Variants of an antibody Fv designed against GroES

The target was the bacterial co-chaperonin GroES: MSLSIKPLADRVIVAPAAAEEKTKSGIIIPDTAKEKPQRGEVVAVGEGKVADNGTTIKPQVKAGDQVLYGKYAGTEITVDGQDYLIMKESDIFAVL

The starting Fv comprised heavy-chain (HC) and light-chain (LC) variable domains: VH: QVQLQESGPGLVKPSQTLSLTCSFSGFSLSTSVIGVGWIRQPSGKGLEWLAYINVGDYKDYNPSLKSRLTISKDTSKNQVSLKITSVTAADTAVYFCARFQLLYILYWGQGTLVTVSS VL: DIQMTQSTSSLSASVGDRVTITCRASQRIGVYLAWYQQKPGKAVKLLIYYADNLQSGVPSRFSGSGSGTDYTLTISSLQQEDFATYFCQQSDSSPLTFGQGTKLEIK

Here is the predicted structure of the unmutated complex.
Amino acid sequence: MSLSIKPLADRVIVAPAAAEEKTKSGIIIPDTAKEKPQRGEVVAVGEGKVADNGTTIKPQVKAGDQVLYGKYAGTEITVDGQDYLIMKESDIFAVL
Amino acid sequence: QVQLQESGPGLVKPSQTLSLTCSFSGFSLSTSVIGVGWIRQPSGKGLEWLAYINVGDYKDYNPSLKSRLTISKDTSKNQVSLKITSVTAADTAVYFCARFQLLYILYWGQGTLVTVSS
Amino acid sequence: DIQMTQSTSSLSASVGDRVTITCRASQRIGVYLAWYQQKPGKAVKLLIYYADNLQSGVPSRFSGSGSGTDYTLTISSLQQEDFATYFCQQSDSSPLTFGQGTKLEIK
Repeated sequence: MSLSIKPLADRVIVAPAAAEEKTKSGIIIPDTAKEKPQRGEVVAVGEGKVADNGTTIKPQVKAGDQVLYGKYAGTEITVDGQDYLIMKESDIFAVL
Repeated sequence: QVQLQESGPGLVKPSQTLSLTCSFSGFSLSTSVIGVGWIRQPSGKGLEWLAYINVGDYKDYNPSLKSRLTISKDTSKNQVSLKITSVTAADTAVYFCARFQLLYILYWGQGTLVTVSS
Repeated sequence: DIQMTQSTSSLSASVGDRVTITCRASQRIGVYLAWYQQKPGKAVKLLIYYADNLQSGVPSRFSGSGSGTDYTLTISSLQQEDFATYFCQQSDSSPLTFGQGTKLEIK
């Protein structure tokens, strides 16, 4: 088993958390919210998006960050029996 | 609160099969990134990872011991078991079960000593 | 297999000292390194995951650093309860492997 997944550009690999009771940072999500955010752990980050001027925009997250993201964000992938989501950095709402 | 408790025979004769059980509480094998595995520590030696299992029945074994190891689970009882066949004195160690988050160990059991002796 | 080397097997220090424990991987493992604390009679405890992330409930005097092959665990002001053996572990590739441990003794 291995964590050697290398996302490209502005992509991020996230391991979804188990069901949660409440957010660690005390962020309260109203019951009336259209979509409930999901928690996960960042496993890998890409090298960054190349801007129109040729510079690399470095990611704002790093491996180990606990994050909130949208319920339907990302694409599911399975590596060595472990399920991850690959998503754009812009799909991440917050670092907890 | 998370707890893991190893149980085993204490003493095993050479050539026999060592059977260990990990009973755990405060979590379940609910997602594929949660696992239970086994680590051992022979007296005066370092830690050696043995095996891992998750909810999807994905299994991984230390290749140096793979032919002698079998890991299994009973999710209804929150138990994970390890068997080691054809034991020798080199299998004398403290055996730990552990709750994994991906590939790092979030919680360890207290360990149980197994001695292989005639 | 990736060999993890902790070059110091035993280290003596006084309460209040800054202590650094080192760990080297035989090949590049990126950030995929954890640190554990082992005390007699107690369960092994996770301190640091992914090289520099402090586990919840671990005192802030503990910190980790490194990437690539060379890693350090630092205790900024040693306390009496920090007397223990410390292990690094790589999670870059199977089999998962540990350093030999560094026993921290209080002078």

Numbering is sequential along each chain, and residues without an HC or LC label belong to GroES. All structures and effects on binding are computed estimates, not measured results.

The site combined strands and loops with the target's N-terminus. HC Trp49, HC Tyr52, HC Asp60 and LC Leu96 gathered around Met1, while the first two HC loops met the stretch from Asp80 to Asp83. The third HC loop lay against strand residues Ala15, Glu41 and Tyr84, and the light chain covered Glu41, Val43 and the segment from Lys62 to Gly64. The starting Fv was the first baseline, the design from which each mutant was made and against which it was compared.

Against the baseline, predicted binding of LC Tyr50Leu/Asn53Ser was far weaker. In the second LC loop, LC Tyr50 had hydrogen-bonded to Glu41 and rested against Val43, Ala63 and Gly64, while LC Asn53 had bonded to Lys62 and the Ala63 backbone. Leucine lacks a hydroxyl and serine has a shorter reach, so those bonds may have been lost, but the mutant could not be placed reliably on the target.

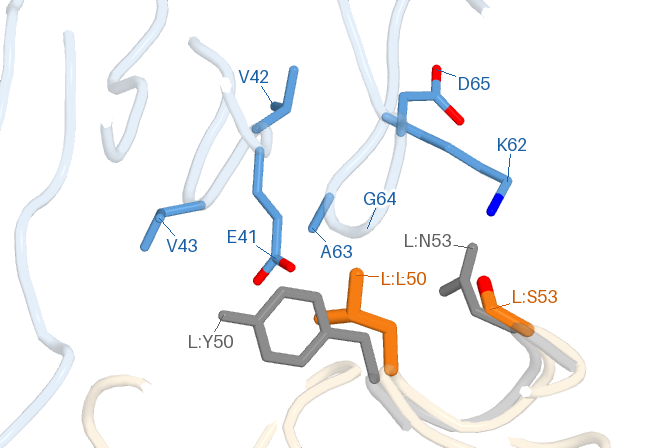
LC Tyr50Leu/Asn53Ser is overlaid on the baseline complex near Glu41 and Lys62, with old side chains gray, new ones orange and target residues blue. In every panel, a dashed line is a polar contact in that particular model; the text counts only contacts that most of the models share.

When HC Asp60Trp/LC Asn53Gln was examined, modelled binding was greatly diminished. HC Asp60, in the second HC loop, had hydrogen-bonded to the Met1 backbone. Tryptophan replaced its small carboxylate with a bulky ring, and glutamine lengthened the amide facing Lys62 and Ala63. No dependable complex emerged, and either mutation could have been responsible.

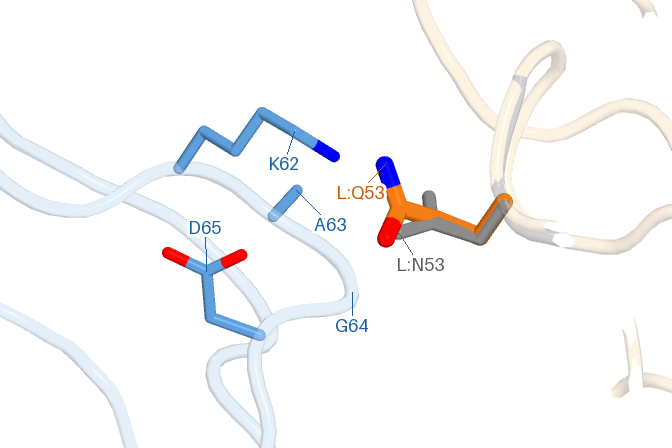
LC Asn53Gln is overlaid on the baseline complex beside Lys62 through Asp65.

The HC Leu102Phe/Tyr104Trp form was predicted to grip the target much less tightly. In the third HC loop, the leucine had fitted against Ala15 and Tyr84, and the tyrosine had hydrogen-bonded to Glu41. The new rigid rings may have fitted poorly against the strands, although the binding geometry was too uncertain to show this.

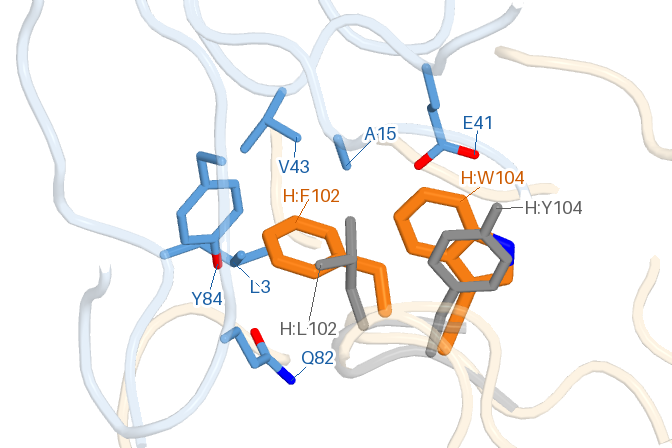
HC Leu102Phe/Tyr104Trp is overlaid on the baseline complex near Ala15, Glu41 and Tyr84.

Under HC Asp60Glu/LC Asn53Ser, computed affinity went down sharply, and the complex was again poorly defined. Glutamate kept the charge facing Met1, and serine kept a polar group facing Lys62 and Ala63. Since hydrogen bonds depend closely on distance, the altered side-chain lengths were a plausible cause, though the two effects could not be separated.

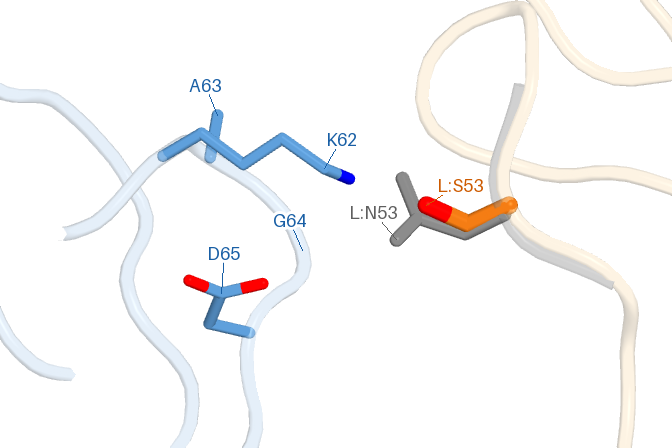
LC Asn53Ser is overlaid on the baseline complex beside Lys62 through Asp65.

Compared with the baseline, HC Val33Thr gave stronger predicted binding. In the first HC loop, valine had only grazed Ala15, Pro16, Gln82 and Asp83, whereas threonine settled against Ala15. Threonine preserves the branched shape while exchanging a methyl for a hydroxyl, which may have suited this partly polar surface. The mutant became the baseline.

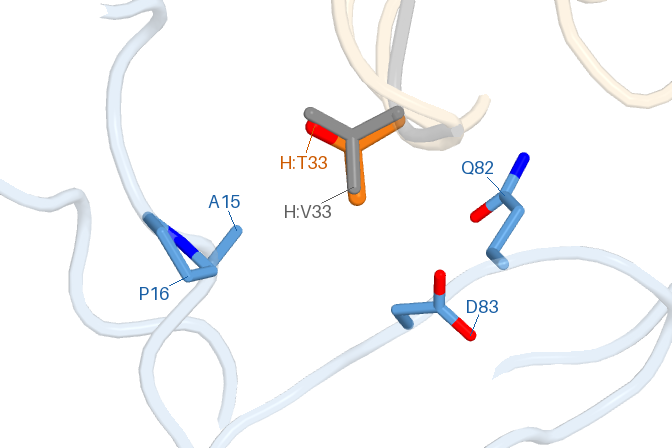
HC Val33Thr is shown with Ala15, Pro16, Gln82 and Asp83.

HC Ser30Tyr/Gln101Asp was examined next, and predicted binding was severely diminished. HC Ser30 had made only glancing contact with Ala18, as had HC Gln101 with Ala15 and Glu41. Crowding by tyrosine or repulsion between aspartate and Glu41 was conceivable, but there was no trustworthy structure in which to check either.

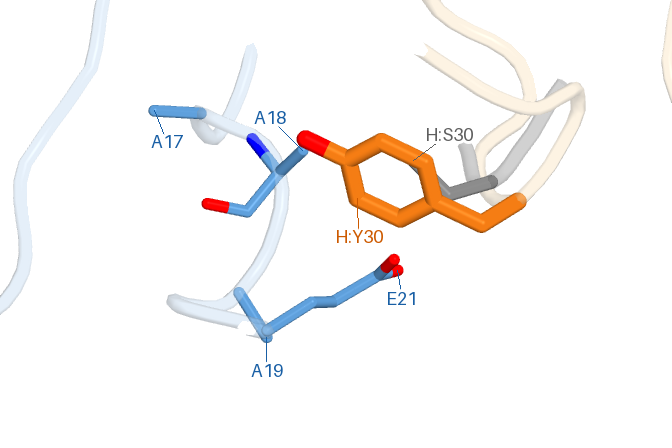
HC Ser30Tyr is overlaid on the baseline complex near Ala17, Ala18, Ala19 and Glu21.

The HC Gly56Lys/Phe100His form gripped the target more tightly in the prediction. Neither original residue had kept a consistent contact. Now HC Lys56 formed a salt bridge from the second loop to Asp83, and HC His100 in the third loop leaned against Met1. Nearby, HC Leu102 exchanged Tyr84 for Glu41 and gained a hydrogen bond from its backbone to Gln82, while HC Thr33 left Ala15 and HC Leu103 left Met1. Charge pairing, the new packing or both may have helped, and both mutations were carried forward.

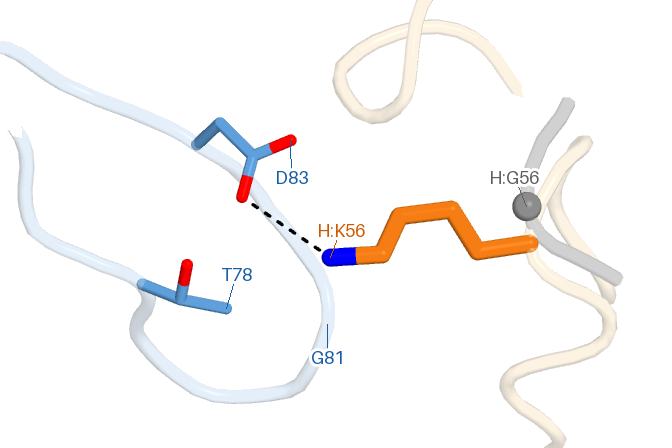
HC Gly56Lys is shown with Thr78, Gly81 and Asp83.

With HC Tyr104Ala, expected affinity went down. Alanine could not replace the tyrosine's hydrogen bond to Glu41 and found no lasting partner. The bond from the HC Leu102 backbone to Gln82 also disappeared. This position appeared to need a polar side chain long enough to reach the carboxylate.

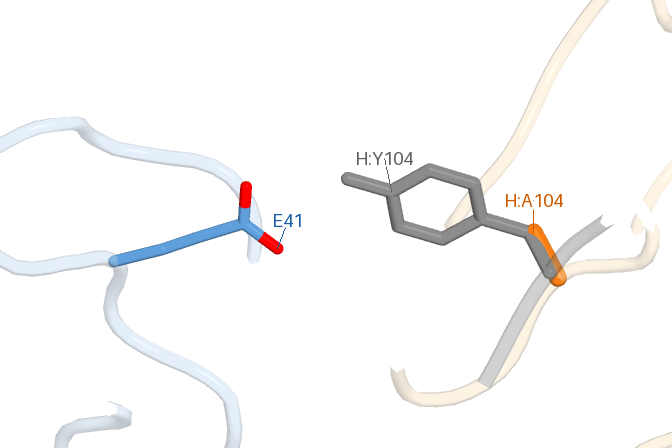
HC Tyr104Ala is shown with Glu41.

Relative to the baseline, modelled binding of LC Ser94Asp was weaker. The serine, in the third LC loop, had lightly brushed Met1 and Ser2. Aspartate pressed against Met1 and hydrogen-bonded to its backbone, but also brought a negative charge close to Asp80. That repulsion, together with loss of the HC Leu102 bond to Gln82, may have outweighed the new contact.

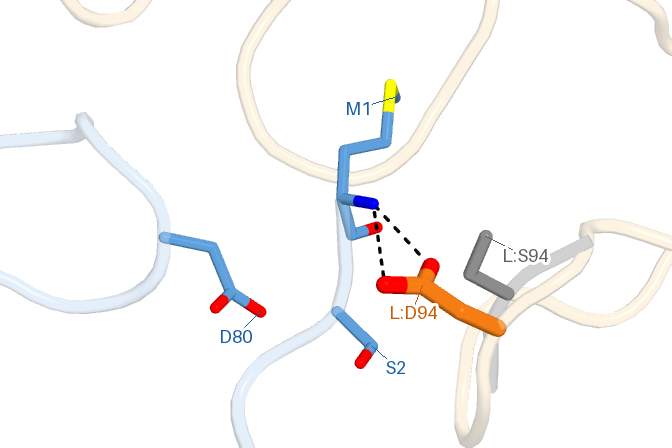
LC Ser94Asp is shown with Met1, Ser2 and Asp80.

The next mutant was HC Tyr58Asn/Leu103Tyr, in which computed binding was diminished. HC Tyr58 had lain across Asp80 and Gly81; asparagine retained Gly81 and bonded to the Asp80 backbone. HC Leu103 had covered Ser2 and Leu3, but tyrosine there merely skimmed Asp80 and Gln82. HC Tyr52, HC Asp60 and HC His100 all lost interactions with Met1. Release of the N-terminus probably cost more than was gained elsewhere, including a salt bridge from HC Arg99 to Glu21.

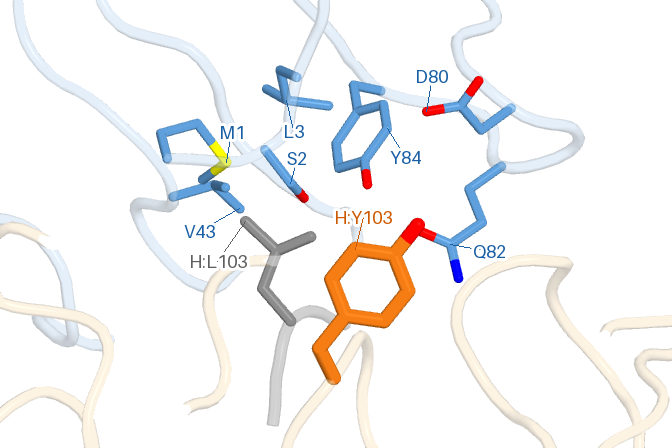
HC Leu103Tyr is shown with Met1, Ser2, Leu3, Asp80 and Gln82.

The LC Tyr50Val/Asp92Tyr form was expected to hold the target far less tightly. Valine preserved the contacts of LC Tyr50 with Ala63 and Gly64 but could not hydrogen-bond to Glu41. HC Leu102 also lost Ala15, Glu41 and Gln82 while regaining Tyr84. LC residue 92 remained at the fringe of Ser2 and Leu3, so the contacts pointed toward the missing hydroxyl at LC position 50, without isolating it as the cause.

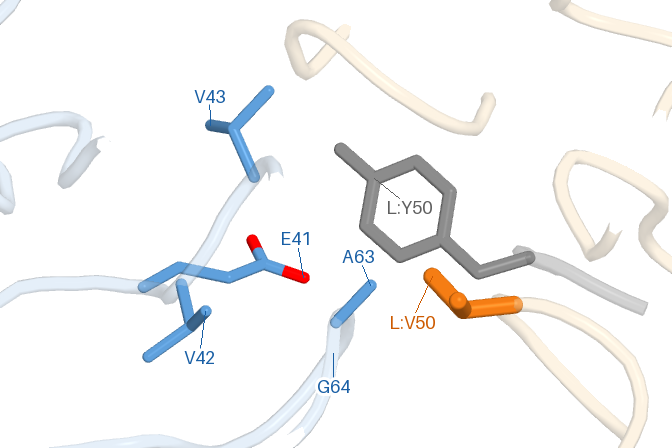
LC Tyr50Val is shown with Glu41, Val43, Ala63 and Gly64.

Under LC Tyr49Arg/Tyr50Ala, predicted affinity fell steeply. The framework residue LC Tyr49 had been marginal in the baseline, whereas arginine made a salt bridge to Glu41 and a hydrogen bond to the Gly64 backbone. LC Ala50, however, kept only Ala63, giving up Gly64 and the bond to Glu41. HC Asp60 and HC His100 also lost their hold on Met1. A neighbouring positive charge apparently could not stand in for LC Tyr50.

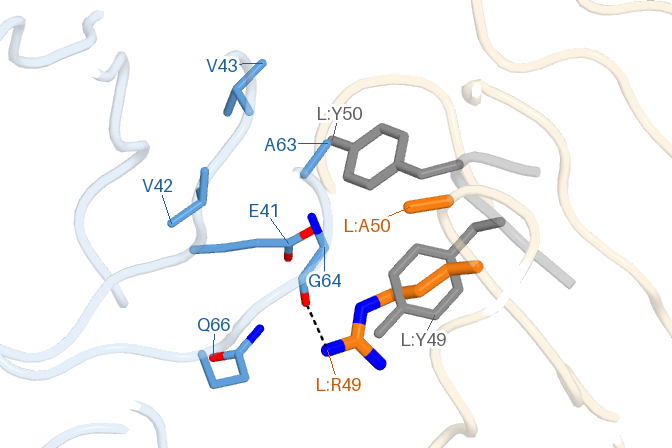
LC Tyr49Arg/Tyr50Ala is shown with Glu41, Ala63 and Gly64.

Set against the baseline, HC Tyr104Arg/LC Ser91Ala showed stronger computed binding. HC Arg104 replaced the tyrosine's hydrogen bond to Glu41 with a salt bridge. LC Ser91 had scarcely met Met1 and Ser2, and alanine remained only faintly in touch with Ser2. Elsewhere, HC Thr31 lost Ala18. Arginine offers both reach and a complementary charge, making it the likelier contributor, although it was not tested alone. Both mutations entered the baseline.

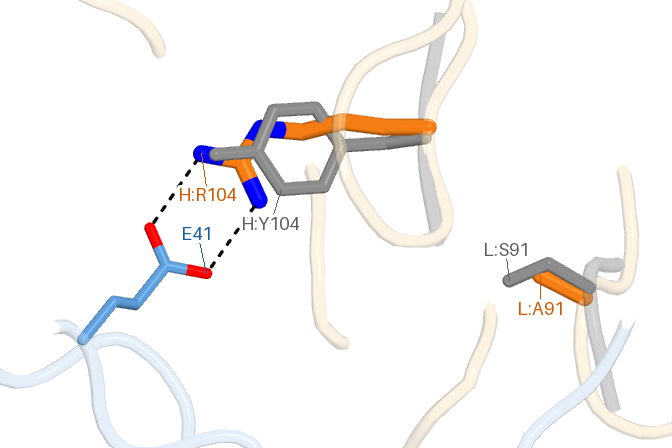
HC Tyr104Arg/LC Ser91Ala is shown with Glu41.

When HC Leu103Phe was examined, predicted binding was essentially unaffected. Phenylalanine kept the leucine's contacts with Ser2 and Leu3 and extended to Met1 and Val43. However, the hydrogen bonds from HC Asp60 to Met1 and from HC Leu102 to Gln82 were lost. Broader nonpolar contact may have roughly balanced those losses, and leucine was retained.

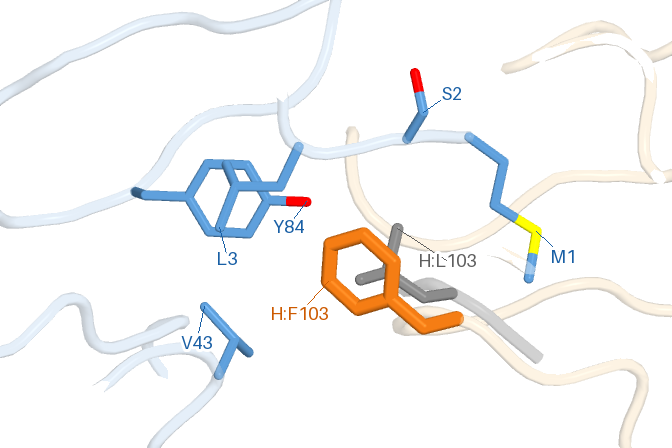
HC Leu103Phe is shown with Met1, Ser2, Leu3, Val43 and Tyr84.

The LC Asn53Arg form was modelled to grip the target about as tightly as the baseline. Arginine kept the bond to the Ala63 backbone, lay along Lys62 and Gly64, and added a salt bridge to Asp65. In exchange, the hydrogen bond to Lys62 gave way to a close approach of positive charges, and HC Leu102 lost its bond to Gln82. These effects seemed to cancel, and asparagine stayed.

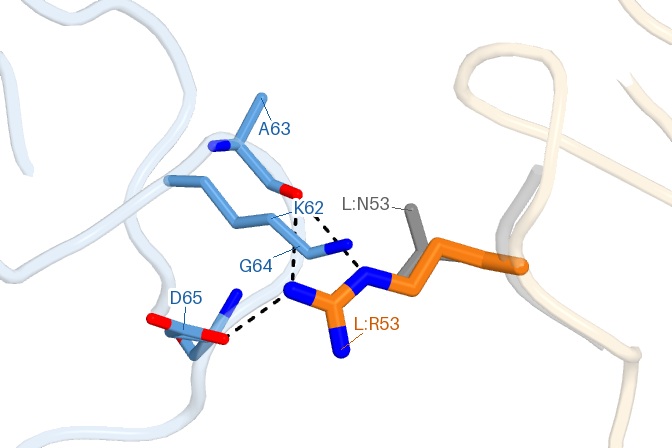
LC Asn53Arg is shown with Lys62, Ala63, Gly64 and Asp65.

With HC Asn54Val/Tyr58Lys, computed affinity dropped greatly. Valine could not reproduce the hydrogen bond from HC Asn54 to the Gly81 backbone and lost touch with the target. Lysine lay against Asp80 and Gly81 as the tyrosine had, but formed no salt bridge. HC Tyr52 gained a bond to Gln82, while HC Asp60 and HC Leu102 lost theirs to Met1 and Gln82, respectively. The missing amide, the missing ring or both may have loosened the second HC loop's hold.

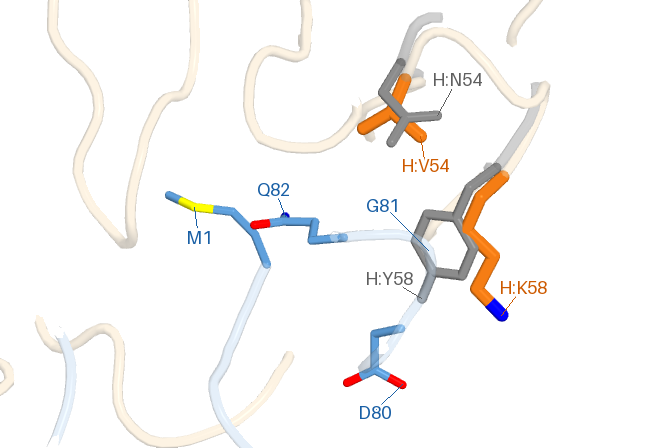
HC Asn54Val/Tyr58Lys is shown with Met1, Asp80, Gly81 and Gln82.

The best design overall combined HC Val33Thr/Gly56Lys/Phe100His/Tyr104Arg with LC Ser91Ala. It had a confidently modelled interface and was predicted to bind far better than the starting Fv.

Its sequence was: VH: QVQLQESGPGLVKPSQTLSLTCSFSGFSLSTSTIGVGWIRQPSGKGLEWLAYINVKDYKDYNPSLKSRLTISKDTSKNQVSLKITSVTAADTAVYFCARHQLLRILYWGQGTLVTVSS VL: DIQMTQSTSSLSASVGDRVTITCRASQRIGVYLAWYQQKPGKAVKLLIYYADNLQSGVPSRFSGSGSGTDYTLTISSLQQEDFATYFCQQADSSPLTFGQGTKLEIK

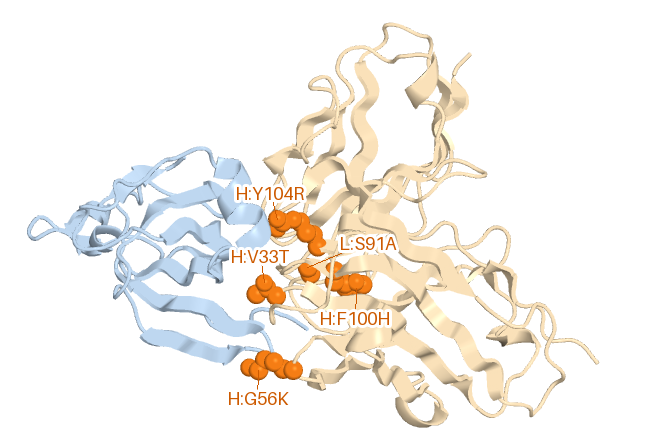
The final complex is shown with GroES pale blue, the Fv pale orange and side chains that differ from the start as orange spheres.

Taken together, the predictions favored positive side chains placed to pair with the target's acidic strand residues: HC Lys56 with Asp83 and HC Arg104 with Glu41, although each arrived with a second mutation. HC Arg99 and HC Gln101 also engaged Glu20 and Glu21, respectively, in the final complex. Tyrosine was favored at LC position 50, supplying a hydroxyl for Glu41 and a ring for Ala63 and Gly64. Short polar residues suited the exposed backbone, with HC Asn54 at Gly81, HC Asp60 at Met1 and LC Asn53 at Ala63, where arginine served about equally well. Threonine was preferred to valine at HC position 33. Nonpolar contact came from HC Leu102 on the strands, leucine or phenylalanine at HC position 103, and HC Tyr52, HC His100 and LC Leu96 around Met1.

The predictions disfavored an added negative charge near Asp80, truncation at HC position 104, and mutants that replaced LC Tyr50, HC Asn54, HC Tyr58 or HC Asp60, or put larger rings at HC positions 102 and 104 together. A new hydrogen bond or salt bridge was often not enough when it came with a nearby like charge or the loss of established contacts.